# Side-chain changes in a minibinder against a bacterial DUF1850 protein

The target is a bacterial DUF1850 domain-containing protein, and the sequence used here may be just one domain of it. The site combines a short, tyrosine-bearing helical stretch with neighbouring strands and loops. The binder is an 87-residue miniprotein.

Target sequence: MRLLARALFVPLGGAIAAALWPVRALEVVDLDGDRLMAVYPAGPFQLRYRHSVYGGLVWEQFTVVGTEILLDSVEAEQEAALEYYGLPQRVTQTAGRYRLSSVRQRFGELVVRATATGQRTLVVGRTSLPLYGQGREGHRVRIRVVRLPAGWLALSIVWEQIRERARP

Starting binder: MKKYFMSIEDSRVILRDEDGNILDEQEVADDHPAYIILFANFTINGDNEIDAERYLEYLRRQLRLADPDKHPEHRERLLRQIRILES

Predicted starting complex, target first:
Amino acid sequence: MRLLARALFVPLGGAIAAALWPVRALEVVDLDGDRLMAVYPAGPFQLRYRHSVYGGLVWEQFTVVGTEILLDSVEAEQEAALEYYGLPQRVTQTAGRYRLSSVRQRFGELVVRATATGQRTLVVGRTSLPLYGQGREGHRVRIRVVRLPAGWLALSIVWEQIRERARP
Amino acid sequence: MKKYFMSIEDSRVILRDEDGNILDEQEVADDHPAYIILFANFTINGDNEIDAERYLEYLRRQLRLADPDKHPEHRERLLRQIRILES
Repeated sequence: MRLLARALFVPLGGAIAAALWPVRALEVVDLDGDRLMAVYPAGPFQLRYRHSVYGGLVWEQFTVVGTEILLDSVEAEQEAALEYYGLPQRVTQTAGRYRLSSVRQRFGELVVRATATGQRTLVVGRTSLPLYGQGREGHRVRIRVVRLPAGWLALSIVWEQIRERARP
Repeated sequence: MKKYFMSIEDSRVILRDEDGNILDEQEVADDHPAYIILFANFTINGDNEIDAERYLEYLRRQLRLADPDKHPEHRERLLRQIRILES
């Protein structure tokens, strides 16, 4: 009986410690609706949108360094949309797209507006999250890197999958 | 010689003079990250003061790219700020 009780306490203690271990996560919040939209493991992500002035698609490529967000590159269907950024890097062109490389602009967080016109969409790996729609027209959406217990992140991902299946 | 300042307040980009008077303001819609990056490239020493000569060159480049038939409102916004900075 003593060996069995010890065998149960050690794996349970390990599971609890693992669940409480802090990990970095990408947190997406609807600021005007005061609602958590999504949580992902921290890592590279993309914001895709339609440019409000020139039209055409824009792809912003981000990485995570510590708890900061780093803009690495921007691609656009319109050269004017890239020039809109005012960045010193030279615009290059490949296969009908324009690109700014090695941008290296740092952000503590990103705040973007959720509009049907811009259709701004967060892409994390193979997952796409439209930031617009669902009653959020004109809402400010915040994207930032936070530290969360690993168990909390796992539960948040599962809860989000359940919620998305329940939506009409 | 004149000093200019830019800030983002409640989704608006505001251009001010050194006395704090608003010289121009424009709505920041879906391009919020672009305006934040714009600040980082034109601000001096980590405050809201901008390098007006560099910003004017940027506005002139934008004006060359803005087709007058396709983007008349954008051109008017550019021309408004150019006139301010050239005054």

Every structure and outcome below comes from computational prediction, and none is a laboratory measurement.

At the start, the binder's first helix lies against target Y84, Y85, L87 and F107. Its second helix meets target E83 and Y84, while the following loop and third helix reach target V53 and Y54. Each candidate is made from the best design so far and compared with it.

## Candidate 1: H71D

Carrying H71D, the binder is predicted to be weaker than the starting design. Binder H71 sits in the loop before the third helix, hydrogen bonding to the backbone of target V53 and resting against Y54. With aspartate, the binder has no reliable modelled placement. Aspartate brings a negative charge and normally cannot donate a side-chain hydrogen bond, which may suit this target loop poorly. H71 stays.

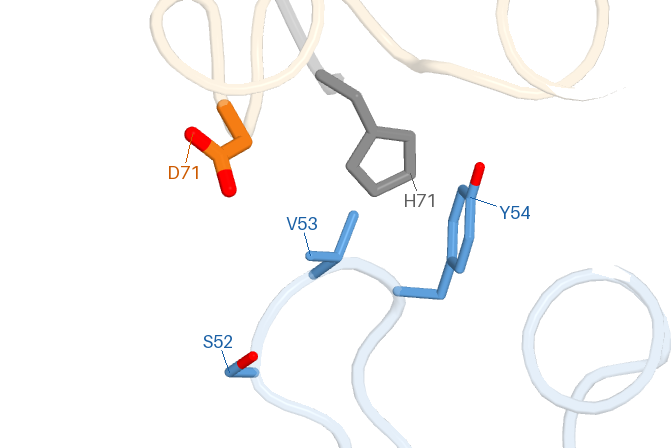
H71D beside target S52, V53 and Y54, with the old side chain gray, the new one orange and target residues blue. The close-ups each come from a single predicted structure, whose polar contacts are dashed; the description keeps to bonds found in a majority of the models.

## Candidate 2: D30N, D31P, Y58F and H74E

The modelled interface with D30N, D31P, Y58F and H74E is likely far worse, and its arrangement becomes uncertain. Binder D30 only grazes target R113 and R120, and D31 has no consistent contact.

The other two positions have more to lose. Y58F removes the hydroxyl that bonds to the backbone of target Y84. H74E puts a charge where histidine lies against target V53, Y54 and Y84. Either could hurt, but four simultaneous changes cannot be separated. None is kept.

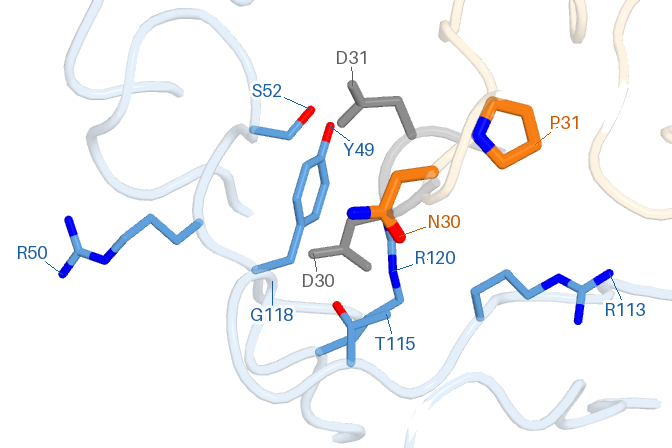
D30N and D31P, with target residues including Y49, R113 and R120.

## Candidate 3: F42T

The predicted consequence of F42T is weakened binding. Binder F42, in the loop after the first helix, rests on target G86, whereas threonine makes no lasting contact. The binder also shifts, losing I37's contact with target F107 and the hydrogen bonds from N41 and H71 to the target backbone. The large ring may help seat this arrangement, so its removal is felt well beyond one position. F42 stays.

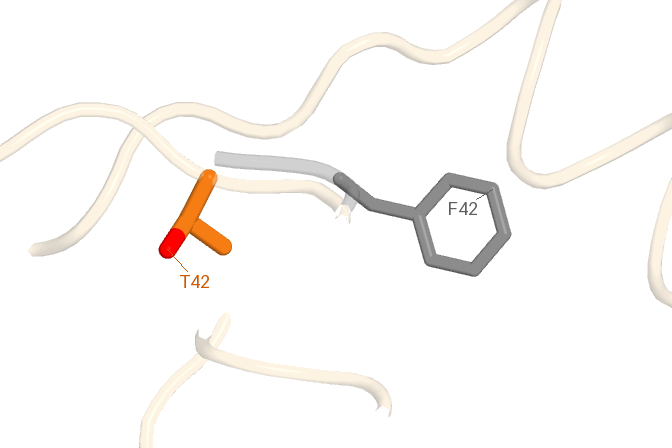
F42T, with the old binder laid onto the new pose and no target residue near enough to draw.

## Candidate 4: D31R and Y35F

Incorporating D31R and Y35F is expected to reduce affinity. Both lie in the first helix. Binder Y35 hydrogen bonds to target Y84 and packs against it, while D31 has no stable partner. The variant cannot be docked with confidence. Losing the tyrosine hydroxyl is one possible cause, and introducing a positive charge near the target's arginines is another. Both changes are dropped.

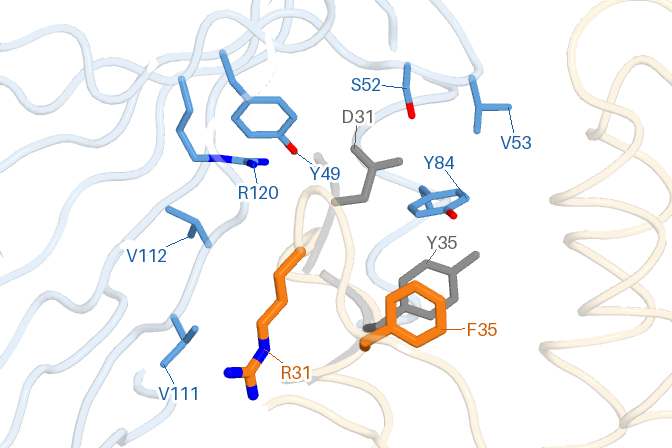
D31R and Y35F, with target residues including Y84, V111, V112 and R120.

## Candidate 5: D30N, D31E, P33V and E57K

The variant with D30N, D31E, P33V and E57K is predicted to bind better, and it becomes the best design so far. The binder settles into a shifted position. Its N30 now hydrogen bonds to target R120, and E31 lies against target V111 and forms a backbone-to-backbone hydrogen bond with it. Where proline only brushed target E60 and V112, V33 packs against Y84 and Y85. K57, like the glutamate before it, has no regular target contact.

Unchanged residues find new partners too. Binder A29 pairs its backbone with that of target R113, and H32 meets E60 and F107. In exchange, the binder gives up the S11 bond to target R113, the Y35 bond to Y84 and the A34 contact with Y85.

The start of the first helix seems to fit the target's strand edge better, though no single change can claim the gain. All four carry forward.

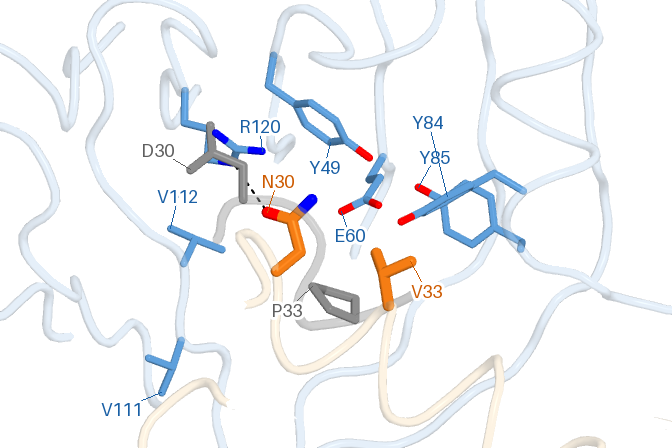
D30N and P33V near target Y84, Y85, V111 and R120, with the old binder laid onto the new pose.

## Candidate 6: E27D, N30R, E31Q and A66R

The form with E27D, N30R, E31Q and A66R is predicted to grip far less tightly, and no dependable pose emerges. Binder E27, on a strand, forms a salt bridge with target R113 that a shorter aspartate might struggle to reach. N30R replaces a hydrogen-bond partner of target R120 with a like charge. E31Q alters the residue against target V111, and A66R adds bulk where alanine just skims Y54. These are possible causes only, and the set is discarded.

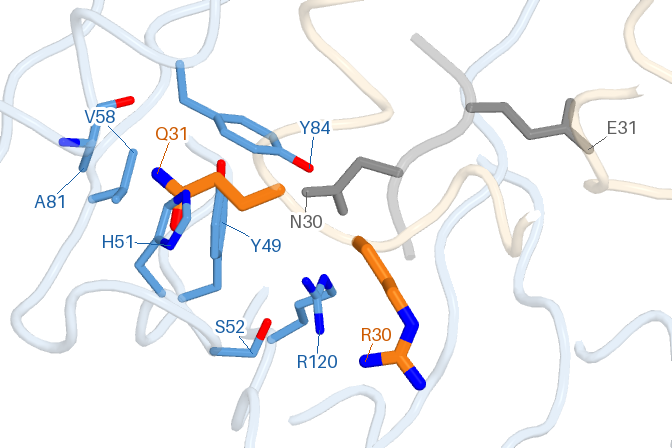
E31Q and N30R, laid onto the earlier design's pose, with target residues including Y49, Y84 and R120.

## Candidate 7: H71N

Carrying H71N, the binder is expected to be about as strong as the best design so far. Histidine bonds to the backbone of target V53 and touches V53 and Y54. Asparagine gives up those contacts but bonds to the backbone of target S52.

Read alongside H71D, though that was tried on the starting design, this suggests that the ring is dispensable and a neutral hydrogen-bond donor is enough. With no gain, the change is not adopted here.

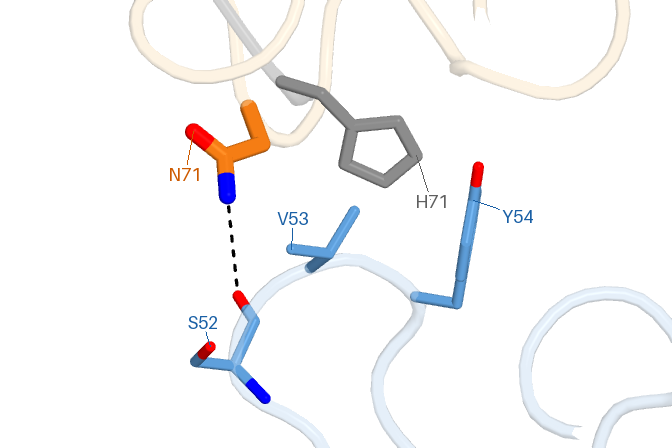
H71N beside target S52, V53 and Y54.

## Candidate 8: I36A and Q62E

The computed interface with I36A and Q62E is likely much poorer, with no clear binding arrangement. Binder I36 fills a patch formed by target Y85, L87, Q105 and F107, most of which alanine would be too small to reach.

Binder Q62, in the second helix, bonds to target Y54 and the E83 backbone while lying against Y84. Glutamate cannot ordinarily donate to a backbone carbonyl, and it puts a negative charge near E83. Either change could explain the loss, and neither is kept.

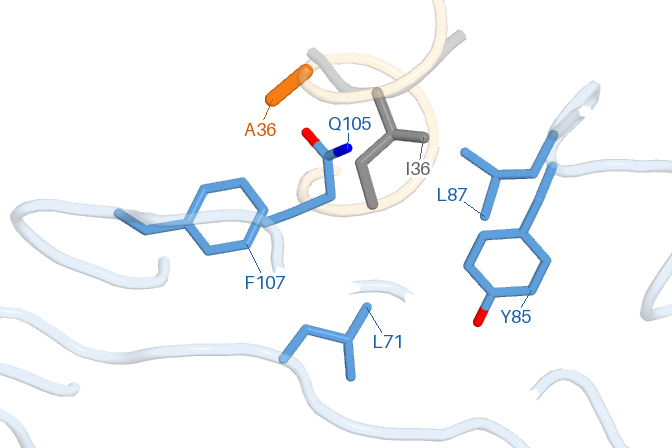
I36A among target L71, Y85, L87, Q105 and F107, with the variant laid onto the earlier design's pose.

## Candidate 9: A29Y, N30F, Y58F and H74K

The expected consequence of A29Y, N30F, Y58F and H74K is greatly weakened binding. The binder's placement is again unresolved. Two large rings enter the loop where A29 and N30 bond to target R113 and R120. Y58 loses its hydroxyl, and a charged lysine replaces the histidine against target V53.

Y58F has now appeared in two heavily penalized candidates, but so has a charge at position 74, so the cause remains open. All four changes are dropped.

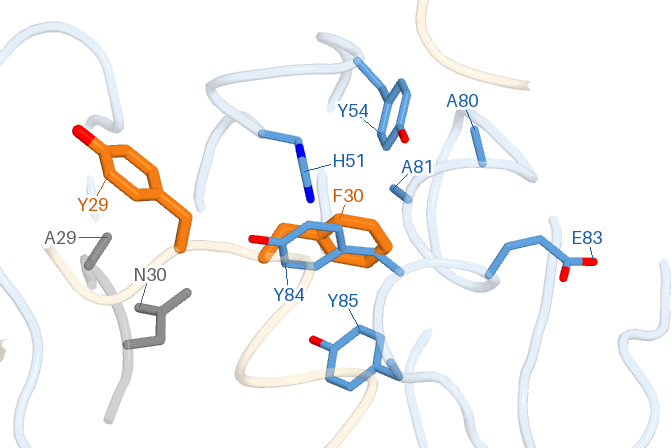
N30F and A29Y, laid onto the earlier design's pose, with target residues including Y54, E83, Y84 and Y85.

## Candidate 10: K70L

Incorporating K70L is predicted to leave affinity about the same. Neither lysine nor leucine at this loop position keeps in touch with the target, so extra hydrophobic surface probably has nothing to cover. A backbone hydrogen bond appears elsewhere, between binder D10 and target R113, without an evident benefit. K70 stays.

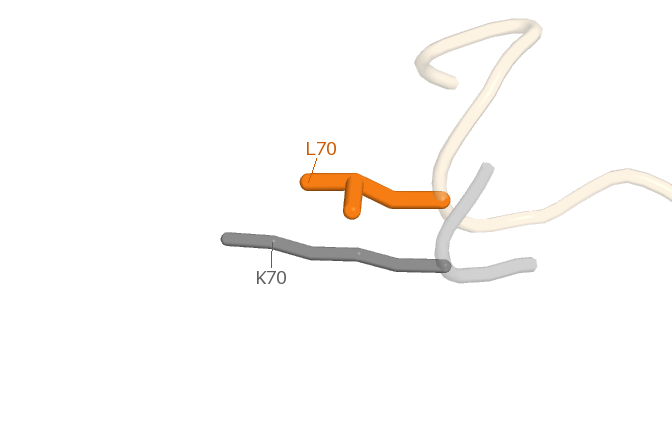
K70L, with no target residue close enough to show.

## Candidate 11: A29V and A40L

The variant with A29V and A40L is expected to be less able to bind. Binder V29 keeps the backbone pairing with target R113, and L40 packs against Q105, which alanine hardly reached. Binder V28, H32 and N41 gain contacts with target R113, F62 and G86 respectively, while H71 loses its packing against Y54.

The contacts do not explain the decline, a reminder that touching more of the target need not mean fitting it better. Both alanines stay.

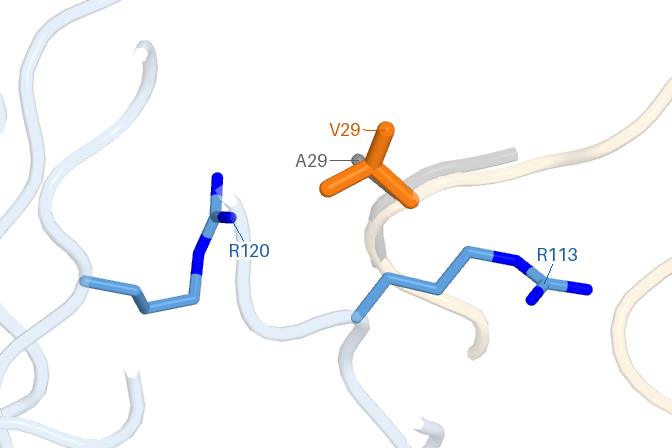
A29V beside target R113 and R120.

## Candidate 12: N30G and L65I

The form with N30G and L65I is modelled as gripping far less tightly, and it finds no convincing position on the target. Glycine removes the side chain that bonds to target R120 and may loosen the binder's loop. Binder L65 lies against target Y54 and E83, and isoleucine, which branches closer to the backbone, may fit there less well. Their separate effects are unknown, and neither carries forward.

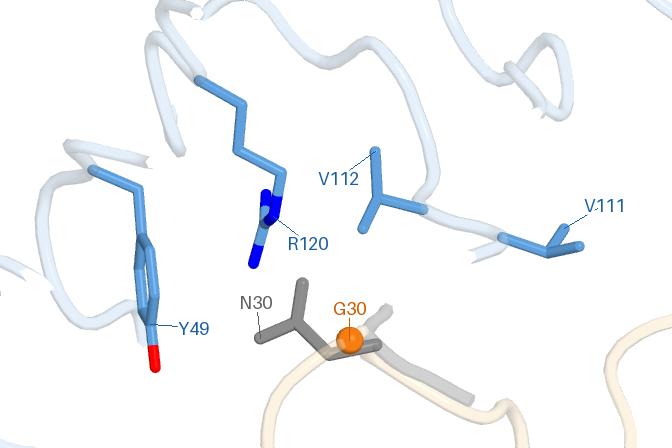
N30G near target Y49, V111, V112 and R120, with the variant laid onto the earlier design's pose.

## Candidate 13: H71N and H74F

Carrying H71N and H74F, the binder is predicted to be stronger, and this becomes the best design so far. N71 again bonds to the backbone of target S52. In the third helix, H74 touched only target V53, whereas F74 packs against both V53 and Y84.

Since H71N alone made little difference on the same parent, the gain probably comes from phenylalanine, at least when paired with N71. A nonpolar ring plausibly suits the surface between a valine and a tyrosine. Both changes are kept.

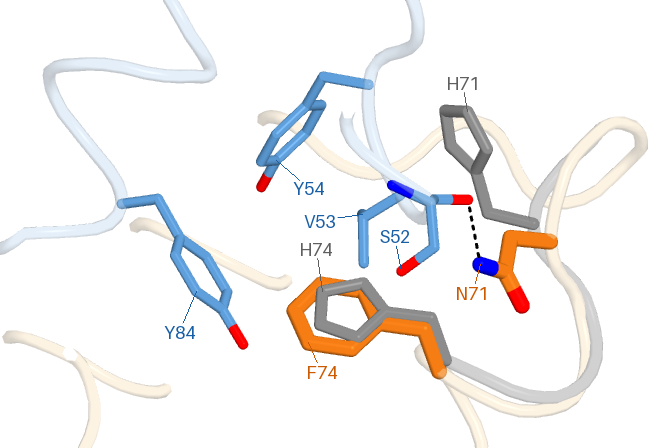
H74F and H71N with target S52, V53, Y54 and Y84.

## Candidate 14: H32N

The modelled interface with H32N is likely worse than that of the best design so far. Binder H32 hydrogen bonds to target E60 and nestles against E60, F107 and L110. Asparagine makes only glancing contact with target F107, E109, L110 and V111. The binder also loses the N30 bond to target R120 and the contacts from D10 and S11 to R140.

Histidine seems to supply both a polar partner and a flat packing surface here, so the swap tolerated at position 71 does not transfer. H32 stays.

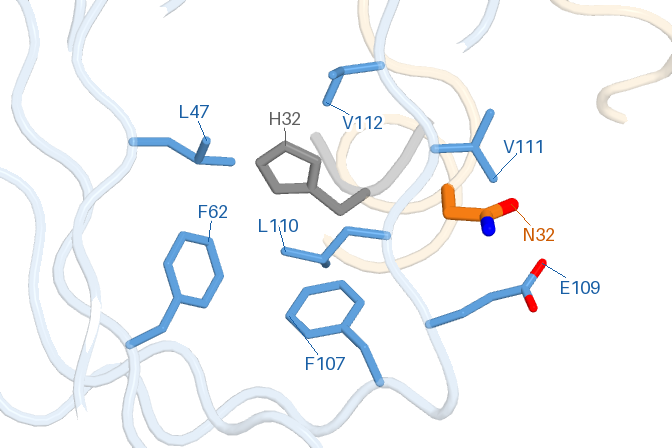
H32N among target residues including F62, F107, L110 and V111.

## Candidate 15: F39R

The predicted consequence of F39R is greatly strengthened binding. Binder F39, in the first helix, has no persistent target contact. Arginine reaches the target's strand, hydrogen bonding to Q105 and the backbone of R106 while lying against F107.

Its length and multiple donors likely let it combine polar bonds with packing on an aromatic ring. This apparently outweighs the loss of binder Y35's contact with target F107 and N41's bonds to the backbone of Y85 and G86. The change is kept.

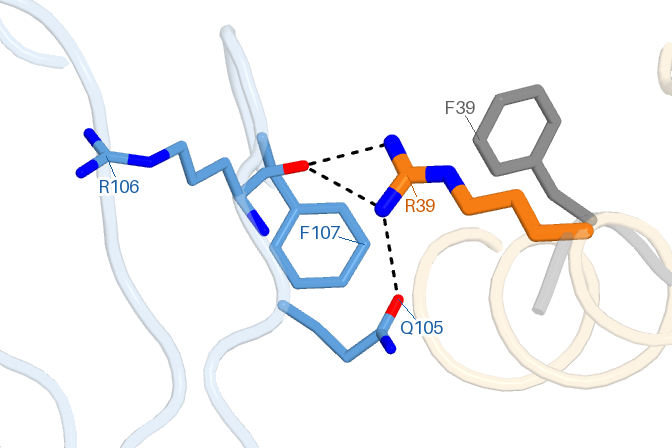
F39R with target Q105, R106 and F107.

## The overall best design

Candidate 15 is the best overall. It carries D30N, D31E, P33V, F39R, E57K, H71N and H74F, has a confidently modelled interface and is predicted to bind far better than the starting design.

Final binder: MKKYFMSIEDSRVILRDEDGNILDEQEVANEHVAYIILRANFTINGDNEIDAERYLKYLRRQLRLADPDKNPEFRERLLRQIRILES

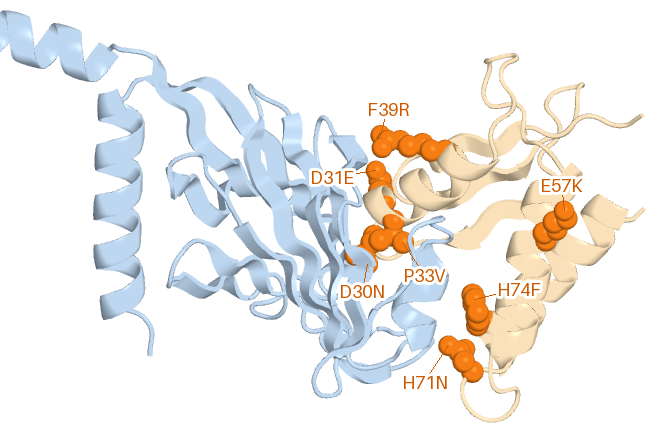
The final complex, with the target pale blue, the binder pale orange and side chains that differ from the start as orange spheres.

## What this target wants from a binder

The predictions favor nonpolar cover for target Y84 and Y85. Binder V33, I36 and I37 supply it from the first helix, and F74 spans target V53 and Y84. From the second helix, Y58 and Q62 add hydrogen bonds to the target backbone, while L65 rests on Y54 and E83.

Around that core, they favor well-placed polar groups. The clearest single-change evidence supports arginine at binder position 39, facing target Q105, R106 and F107, and histidine at 32, against E60. Position 71 accepts a neutral donor, either histidine or asparagine. Binder N30 bonds to target Y49 and R120, the backbones of A29 and E31 pair with R113 and V111, and D10 forms a salt bridge with R140.

The predictions argue against aspartate at binder position 71, asparagine at 32 and, at least in the starting pose, threonine at 42. With less certainty, because these changes came in groups, they discourage shrinking I36, removing the Y58 hydroxyl, placing charge at 62 or 74, enlarging A29 or A40, and replacing N30 with glycine or a bulky residue.